# Fitting a nanobody to a helical surface

The surface this nanobody covers is a largely helical patch of aromatic and aliphatic side chains, bordered by a short loop and an acidic chain end. It belongs to the dodecin domain-containing protein of Echinostoma caproni.

Target sequence: MSSVPGCRIQWDVTVEGIKSRTDVLIDKARSVYDSIAALTNPSWDEVARKLALFEADYGTERNAIDFTQHVSPDKELRQASCNAARKFSDVEVELE

Starting nanobody: QVQLVETGGGLVQAGGSLRLSCAASGNISRIRIMGWFRQAPGKQRELVAAIVNRRVPAYADSVKGRFTISRDNTKGSVYLQMNSLKPEDTAVYYCAATTRGPFSTEFDYWGRGTQVTVSS

Backbone model:
Amino acid sequence: MSSVPGCRIQWDVTVEGIKSRTDVLIDKARSVYDSIAALTNPSWDEVARKLALFEADYGTERNAIDFTQHVSPDKELRQASCNAARKFSDVEVELE
Amino acid sequence: QVQLVETGGGLVQAGGSLRLSCAASGNISRIRIMGWFRQAPGKQRELVAAIVNRRVPAYADSVKGRFTISRDNTKGSVYLQMNSLKPEDTAVYYCAATTRGPFSTEFDYWGRGTQVTVSS
Repeated sequence: MSSVPGCRIQWDVTVEGIKSRTDVLIDKARSVYDSIAALTNPSWDEVARKLALFEADYGTERNAIDFTQHVSPDKELRQASCNAARKFSDVEVELE
Repeated sequence: QVQLVETGGGLVQAGGSLRLSCAASGNISRIRIMGWFRQAPGKQRELVAAIVNRRVPAYADSVKGRFTISRDNTKGSVYLQMNSLKPEDTAVYYCAATTRGPFSTEFDYWGRGTQVTVSS
């Protein structure tokens, strides 16, 4: 994989990378909610801290992964990103 | 596109109880956290209680053990049972919701508020 400014390859993004980053992010998201659900009679400060520690990273990473489906000239990368977006939507419903 | 409407406020003597209700309407499927905030005159608005992921209640330390938040998931209503009320609980109480994602604690929808006054 090469990185050349102004071409369809933007940085070292691969189908395997998209899948791996997606799975890691989903596992982390579930872990955050599992840790909240395990708390006994929590204070809001406890819950908010757990959510806030992850919020920026989740939003940034999810958006980066999602954005590939809209901008990449590579069809396989677009499909992997689209599949990831569906996984994110499914897990977000699961975490309701 | 979410509307929140509070009811149940009023005047009560110290030691008494009140139950606040919040009806949510509109695109309520996007709501992740619902909660209650309060603002006393001259003070900053503060969170009182929130219900996370439709099932995990969490409280400010000042109300823990006295207040209970609950949710009717079929109707999208949220309730705040306030027991053992103190004059310090006097405030406008606001229902609020987050819709920006499963990890956001930024409450972006607010009701108009309901006055709770606790007399000594």

Numbering is sequential along each chain and follows no antibody scheme. The nanobody uses its three binding loops, CDR1 to CDR3, and part of its framework. Nothing here is measured: the structures are predicted, and each effect on binding reflects how a model judges the interface. Every replacement is in the nanobody, and each mutant is compared with the best design so far, called the parent.

## 1. V56I

Val56 in CDR2 rests against the target's Ile36 and Ala37. With isoleucine, the mutant ranks about level with the parent, which is retained. Ile56 meets the same pair, so its extra carbon appears to add little.

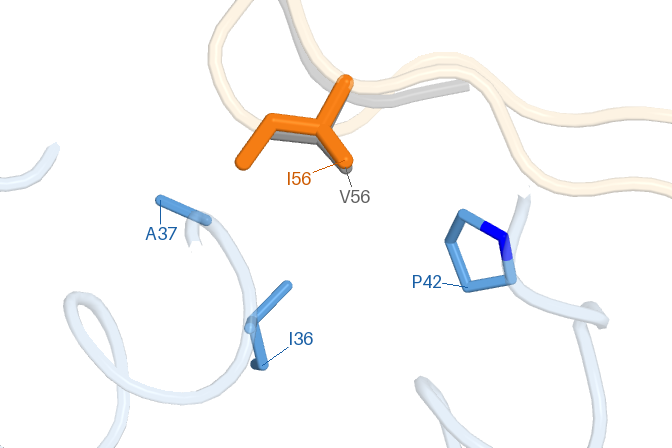
V56I beside target Ile36, Ala37 and Pro42, with the old side chain gray, the new one orange and target residues blue. In every panel, a dashed line is a polar contact in that particular model; the description keeps to bonds found in a majority of the models.

## 2. S29G

Ser29 in CDR1 only grazes target Glu96. Removing its side chain is computed to be neutral, and the parent stays. Gly29 is just as peripheral, suggesting that the hydroxyl contributes little.

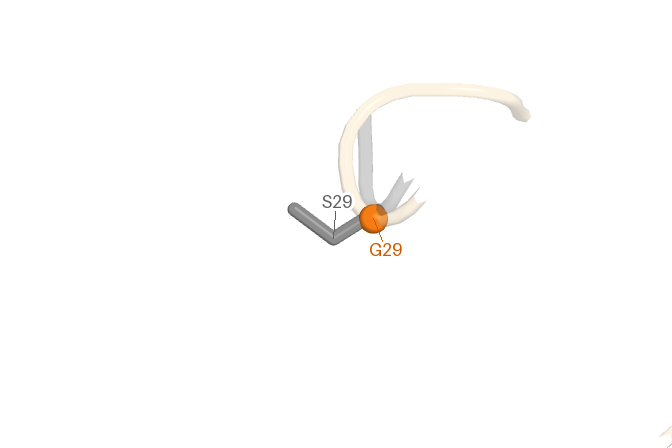
S29G, with no target residue near enough to be drawn.

## 3. N53S

Asn53 in CDR2 lies against target Tyr33 and Glu96 and hydrogen-bonds to the backbone of Leu95 and Glu96. The serine mutant ranks higher and becomes the parent.

Ser53 keeps only the bond to Leu95, and binder Lys64 no longer rests on target Asn41. However, binder Val52 and Pro102 now pack against target Tyr33, and binder Phe103 reaches target Leu51. In this setting, a smaller side chain may let its neighbors settle closer.

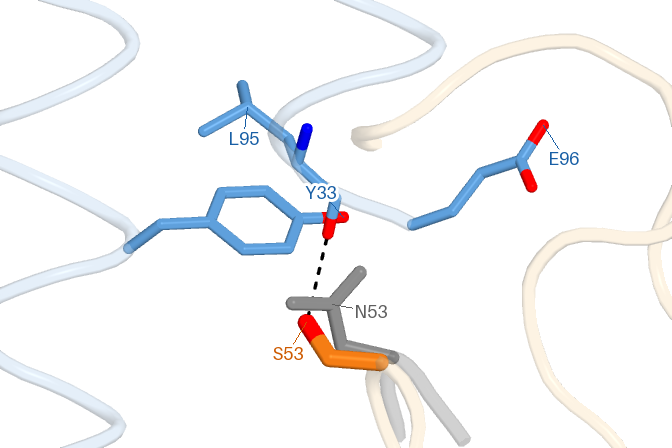
N53S with target Tyr33, Leu95 and Glu96.

## 4. T105N

Thr105 in CDR3 sits among target Trp44, Ala48 and Leu51. Asparagine is computed to be strongly unfavorable and is discarded. The model cannot place this mutant reliably. A polar amide is plausibly a poor substitute for threonine's methyl-bearing branch in such nonpolar surroundings.

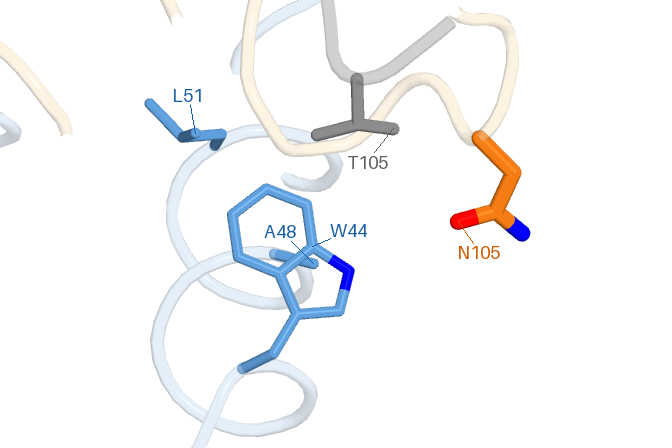
T105N overlaid on the parent's pose, with target Trp44, Ala48 and Leu51.

## 5. S104Y

Ser104 in CDR3 makes marginal contact with target Glu55. With tyrosine, the design ranks far lower, so serine stays. The ring does lie against Glu55, but binder Val52 loses target Tyr33 and binder Ala58 loses target Val47. The added bulk may shift the nanobody away from more useful contacts.

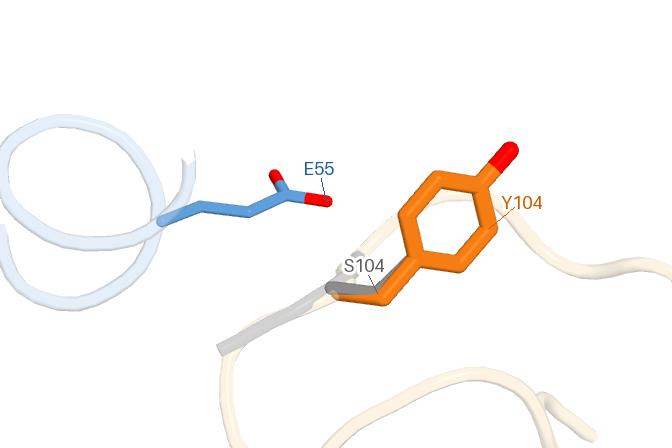
S104Y with target Glu55.

## 6. F103M

Phe103 in CDR3 occupies a pocket lined by target Ala29, Val32, Tyr33, Leu51, Phe54, Glu55 and Tyr58. The methionine mutant ranks far below the parent and is dropped. No dependable pose emerges. Methionine is also hydrophobic, so the pocket probably needs the breadth and rigidity of a ring.

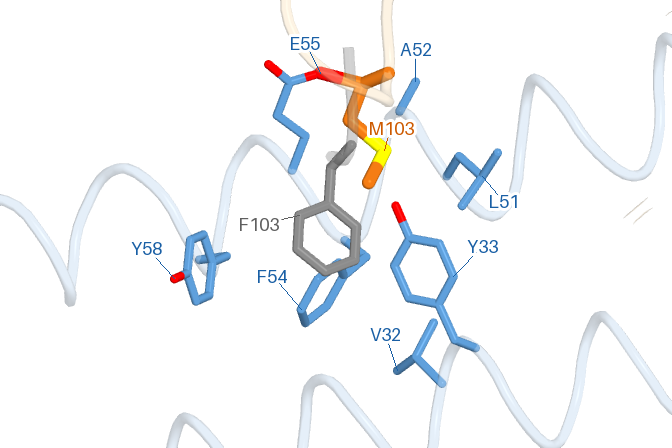
F103M with target Val32, Tyr33, Leu51, Ala52, Phe54, Glu55 and Tyr58.

## 7. S53N and P102L

Ser53 bonds to the backbone of target Leu95. Pro102 in CDR3 touches target Tyr33, Tyr58 and Glu92, and its backbone hydrogen-bonds to Tyr33. Together the replacements are computed to be unfavorable, and neither is kept.

Asn53 adds a hydrogen bond to Tyr33 and further packing, and Leu102 reaches Leu95, yet binder Val52 loses Tyr33. More local contact need not mean a better fit, though this pair cannot show which replacement is responsible.

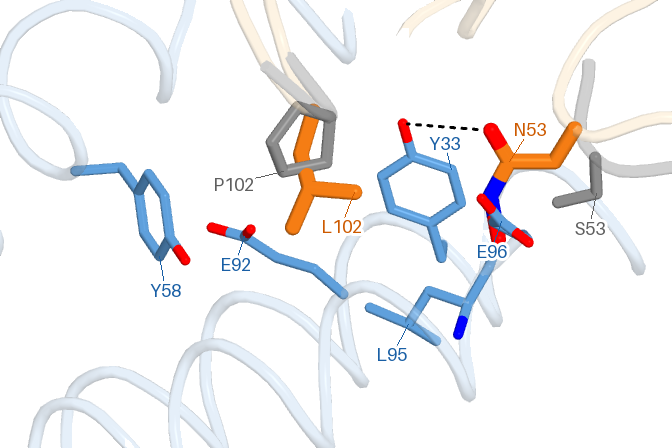
S53N and P102L with target Tyr33, Tyr58, Glu92, Leu95 and Glu96.

## 8. R32Y

Arg32 in CDR1 lies along target Glu96 and forms a salt bridge with it. Tyrosine ranks higher and is carried forward.

Tyr32 spreads across target Glu92, Leu95 and Glu96 and hydrogen-bonds to the Glu92 backbone. On the binder, Arg30 gains a salt bridge to Glu92, Ser53 bonds to the Glu96 backbone and Pro102 reaches Leu95, although Phe103 loses target Leu51. The flat ring seems to organize the target's chain end well enough to outweigh the lost charge pair.

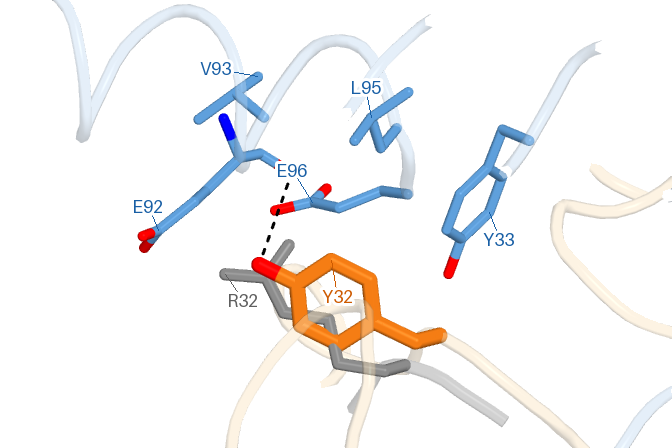
R32Y with target Tyr33, Glu92, Val93, Leu95 and Glu96.

## 9. I28T and V56I

Ile28 in CDR1 has no persistent target contact, while Val56 touches target Ile36 and Ala37. The combination is computed to be favorable, and both replacements enter the parent.

Thr28 also lacks a steady partner and Ile56 keeps the same ones, but binder Arg30 gains a backbone hydrogen bond to target Glu96. Threonine may act indirectly through the shape of CDR1, although this mutant alone does not separate the two replacements.

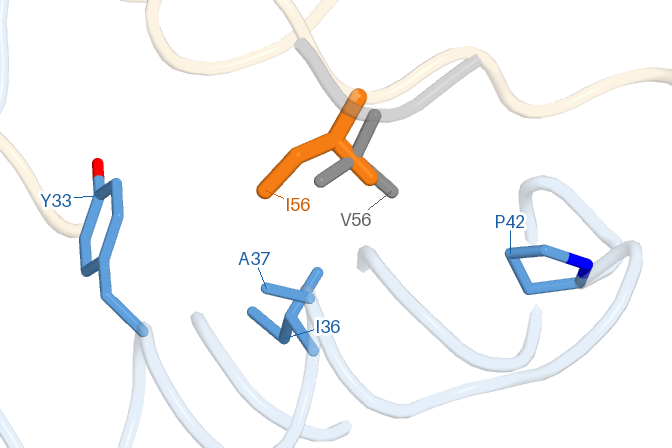
V56I with target Tyr33, Ile36, Ala37 and Pro42.

## 10. R54S

Arg54 in CDR2 rests against target Glu96 in a salt bridge. Serine leaves the ranking essentially unchanged, and the parent stands. Ser54 hardly reaches Glu96, so the bridge appears dispensable, perhaps because water competes for both charges.

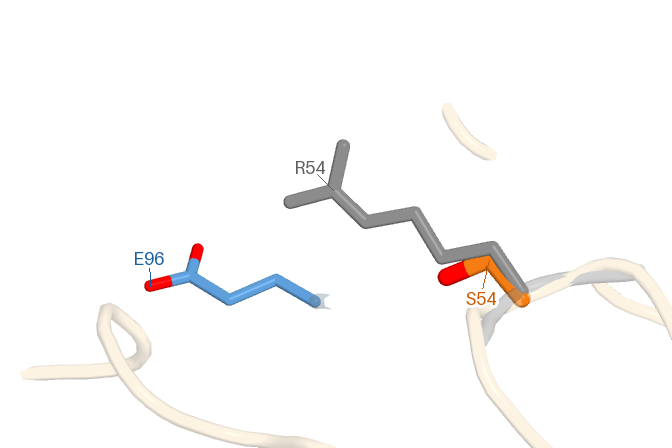
R54S with target Glu96.

## 11. Y32R

Tyr32 covers target Glu92, Leu95 and Glu96 and bonds to the Glu92 backbone. Restoring arginine ranks far lower, so tyrosine remains.

Arg32 holds only the Glu92 contacts. Binder Arg30 loses its bond to Glu96, while binder Val52 and Pro102 part from target Tyr33 and Leu95, respectively. Since the hydrogen bond to Glu92 survives, tyrosine's advantage probably lies in the packing of its ring.

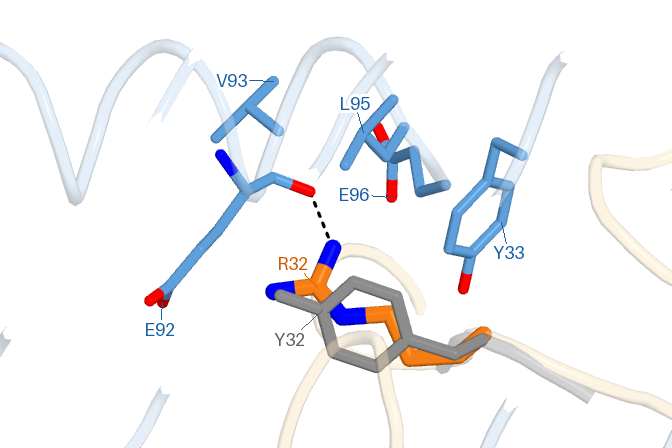
Y32R with target Tyr33, Glu92, Val93, Leu95 and Glu96.

## 12. I56V

Ile56 contacts target Ile36 and Ala37. The return to valine is computed to be neutral, and the parent keeps isoleucine. The contacts are unchanged. Because this mutant retains Thr28, it points to I28T as the likely source of the gain in mutant 9.

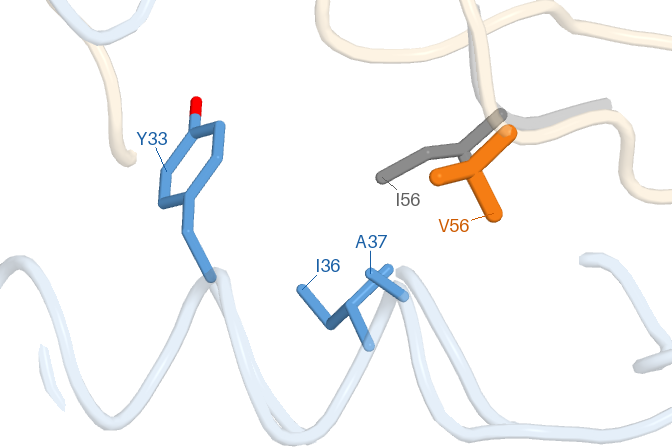
I56V with target Tyr33, Ile36 and Ala37.

## 13. I56V and P102L

Ile56 lies against target Ile36 and Ala37, and Pro102 against target Tyr33, Glu92 and Leu95. The double mutant ranks lower and is set aside.

Val56 keeps its partners and Leu102 adds target Tyr58, but binder Tyr32 loses Leu95 and binder Val52 loses Tyr33. As I56V alone is neutral, leucine is the probable cause, perhaps by displacing the adjacent loops.

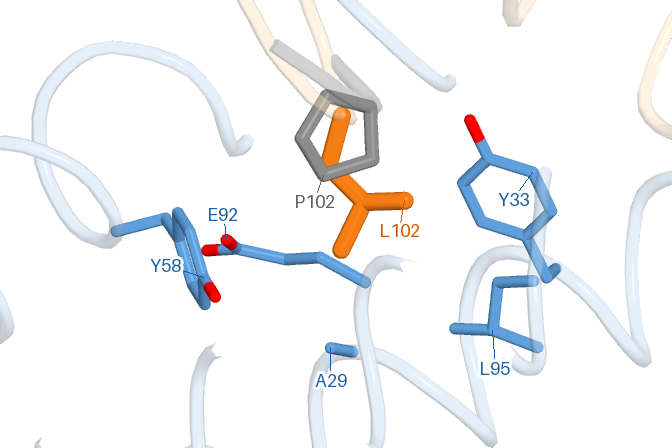
P102L with target Ala29, Tyr33, Tyr58, Glu92 and Leu95.

## 14. S53N

Ser53 now touches target Tyr33 and bonds to the backbone of Leu95 and Glu96. Asparagine ranks about the same, so serine stays. Asn53 preserves these contacts and adds a bond to the backbone of target Glu94. Serine's earlier advantage apparently depends on context, possibly on the CDR1 residues since replaced.

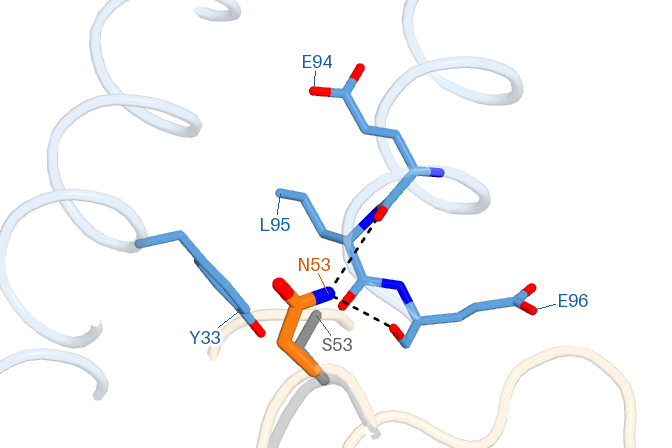
S53N with target Tyr33, Glu94, Leu95 and Glu96.

## 15. P102S

Pro102 nestles among target Tyr33, Glu92 and Leu95, with its backbone bonded to Tyr33. Serine is computed to be highly unfavorable and is not adopted.

Ser102 retains only Glu92. Binder Phe103 trades target Val32 for Leu95, and binder Arg30 and Val52 lose their links to target Glu96 and Tyr33. Proline likely supplies both a nonpolar surface and a backbone constraint that aims Phe103 into its pocket.

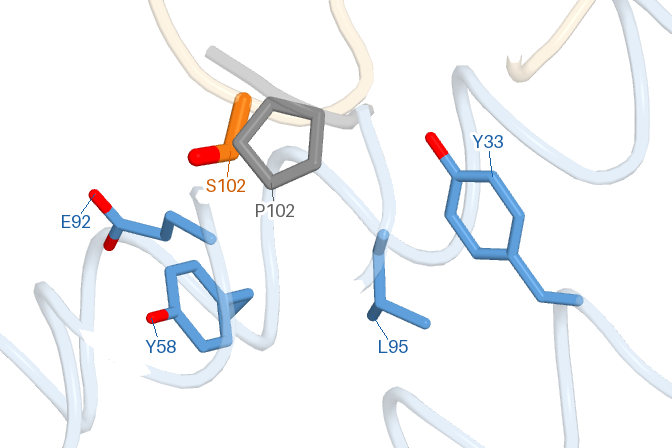
P102S with target Tyr33, Tyr58, Glu92 and Leu95.

## 16. P102W

Tryptophan replaces the same proline beside target Tyr33, Glu92 and Leu95. This mutant ranks far lower, leaving the parent in place.

Trp102 keeps those partners, adds target Ala29, Tyr58 and Val91, and hydrogen-bonds to Tyr58. Meanwhile binder Tyr32 leaves Leu95 and bonds to the side chain of Glu92 instead of its backbone, and binder Arg30 loses its bond to target Glu96. The large ring appears to gain its contacts at CDR1's expense.

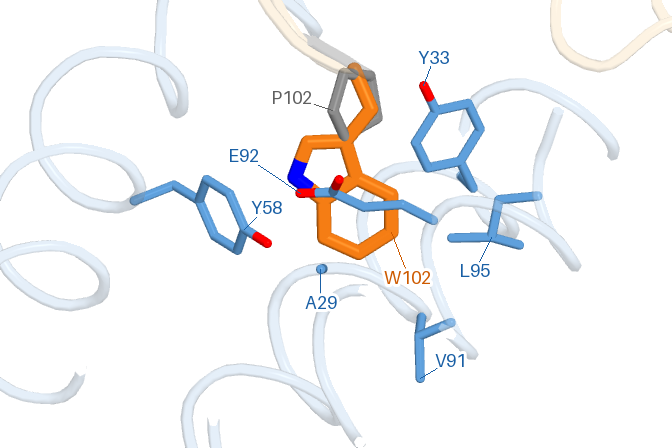
P102W with target Ala29, Tyr33, Tyr58, Val91, Glu92 and Leu95.

## 17. R30W

Arg30 in CDR1 forms a salt bridge with target Glu92 and a backbone hydrogen bond to Glu96. The ranking scarcely moves with tryptophan, and arginine is kept. Trp30 lies against target Glu92 and Val93 and preserves the backbone bond. Packing may compensate for the charge pair, or this side chain may matter little.

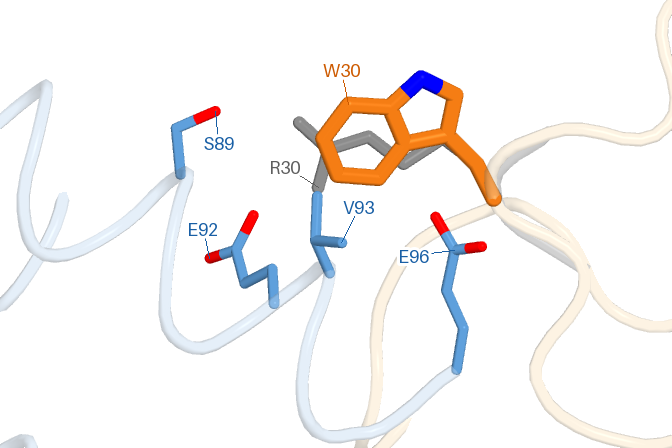
R30W with target Ser89, Glu92, Val93 and Glu96.

## 18. F107N

Phe107 in CDR3 leans against target Trp44. Asparagine is computed to be strongly unfavorable and is rejected. The predicted placement is too uncertain to assign contacts, but a small amide probably cannot cover the tryptophan as an aromatic ring does.

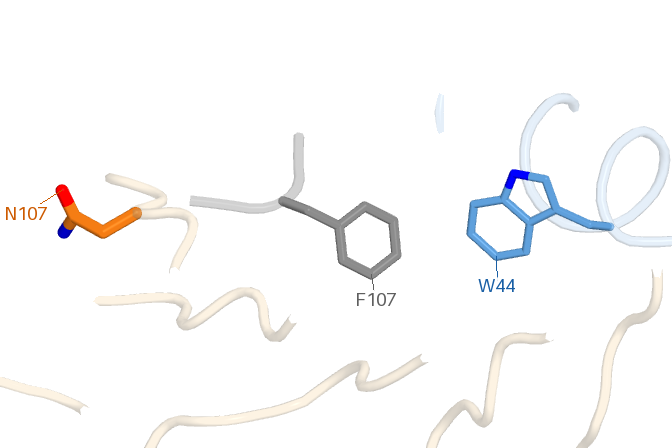
F107N overlaid on the parent's pose, with target Trp44.

## What this target wants from a binder

The best design carries I28T, R32Y, N53S and V56I. It ranks far higher than the starting nanobody, and its interface is predicted with confidence.

Final sequence: QVQLVETGGGLVQAGGSLRLSCAASGNTSRIYIMGWFRQAPGKQRELVAAIVSRRIPAYADSVKGRFTISRDNTKGSVYLQMNSLKPEDTAVYYCAATTRGPFSTEFDYWGRGTQVTVSS

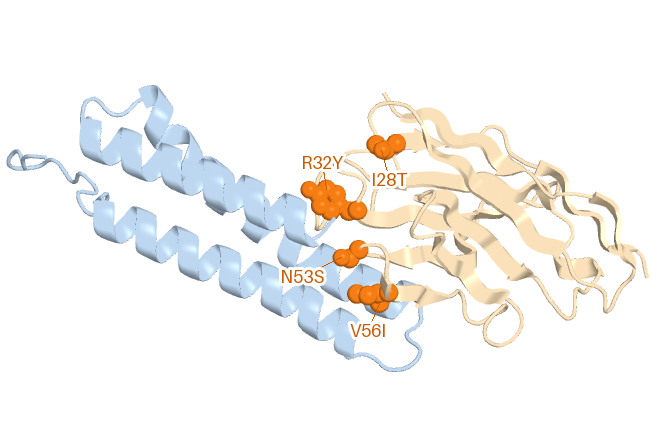
The final complex, with the target pale blue, the binder pale orange and side chains that differ from the start as orange spheres.

The predictions favor a closely fitted CDR3: a compact, rigid proline at 102 against target Tyr33, an aromatic ring at 103 in the neighboring pocket, and Thr105 and Phe107 against target Trp44. Binder Ile33, Leu47, Ala50 and Ala58 also surround that tryptophan, and binder Tyr59 pairs backbone to backbone with target Pro42 and Trp44, although these positions are untested.

At the target's acidic end, the predictions favor packing and backbone hydrogen bonds, while individual salt bridges appear replaceable. On the binder, this means tyrosine at 32, a small polar residue at 53 and, probably indirectly, threonine at 28. Positions 29, 30, 54 and 56 tolerate the alternatives tried.

The binder changes to avoid, by these predictions, are polar amides at 105 and 107, a flexible chain in place of the ring at 32 or 103, a bulky ring at 104, and the loss of proline at 102, even when the replacement touches more of the target.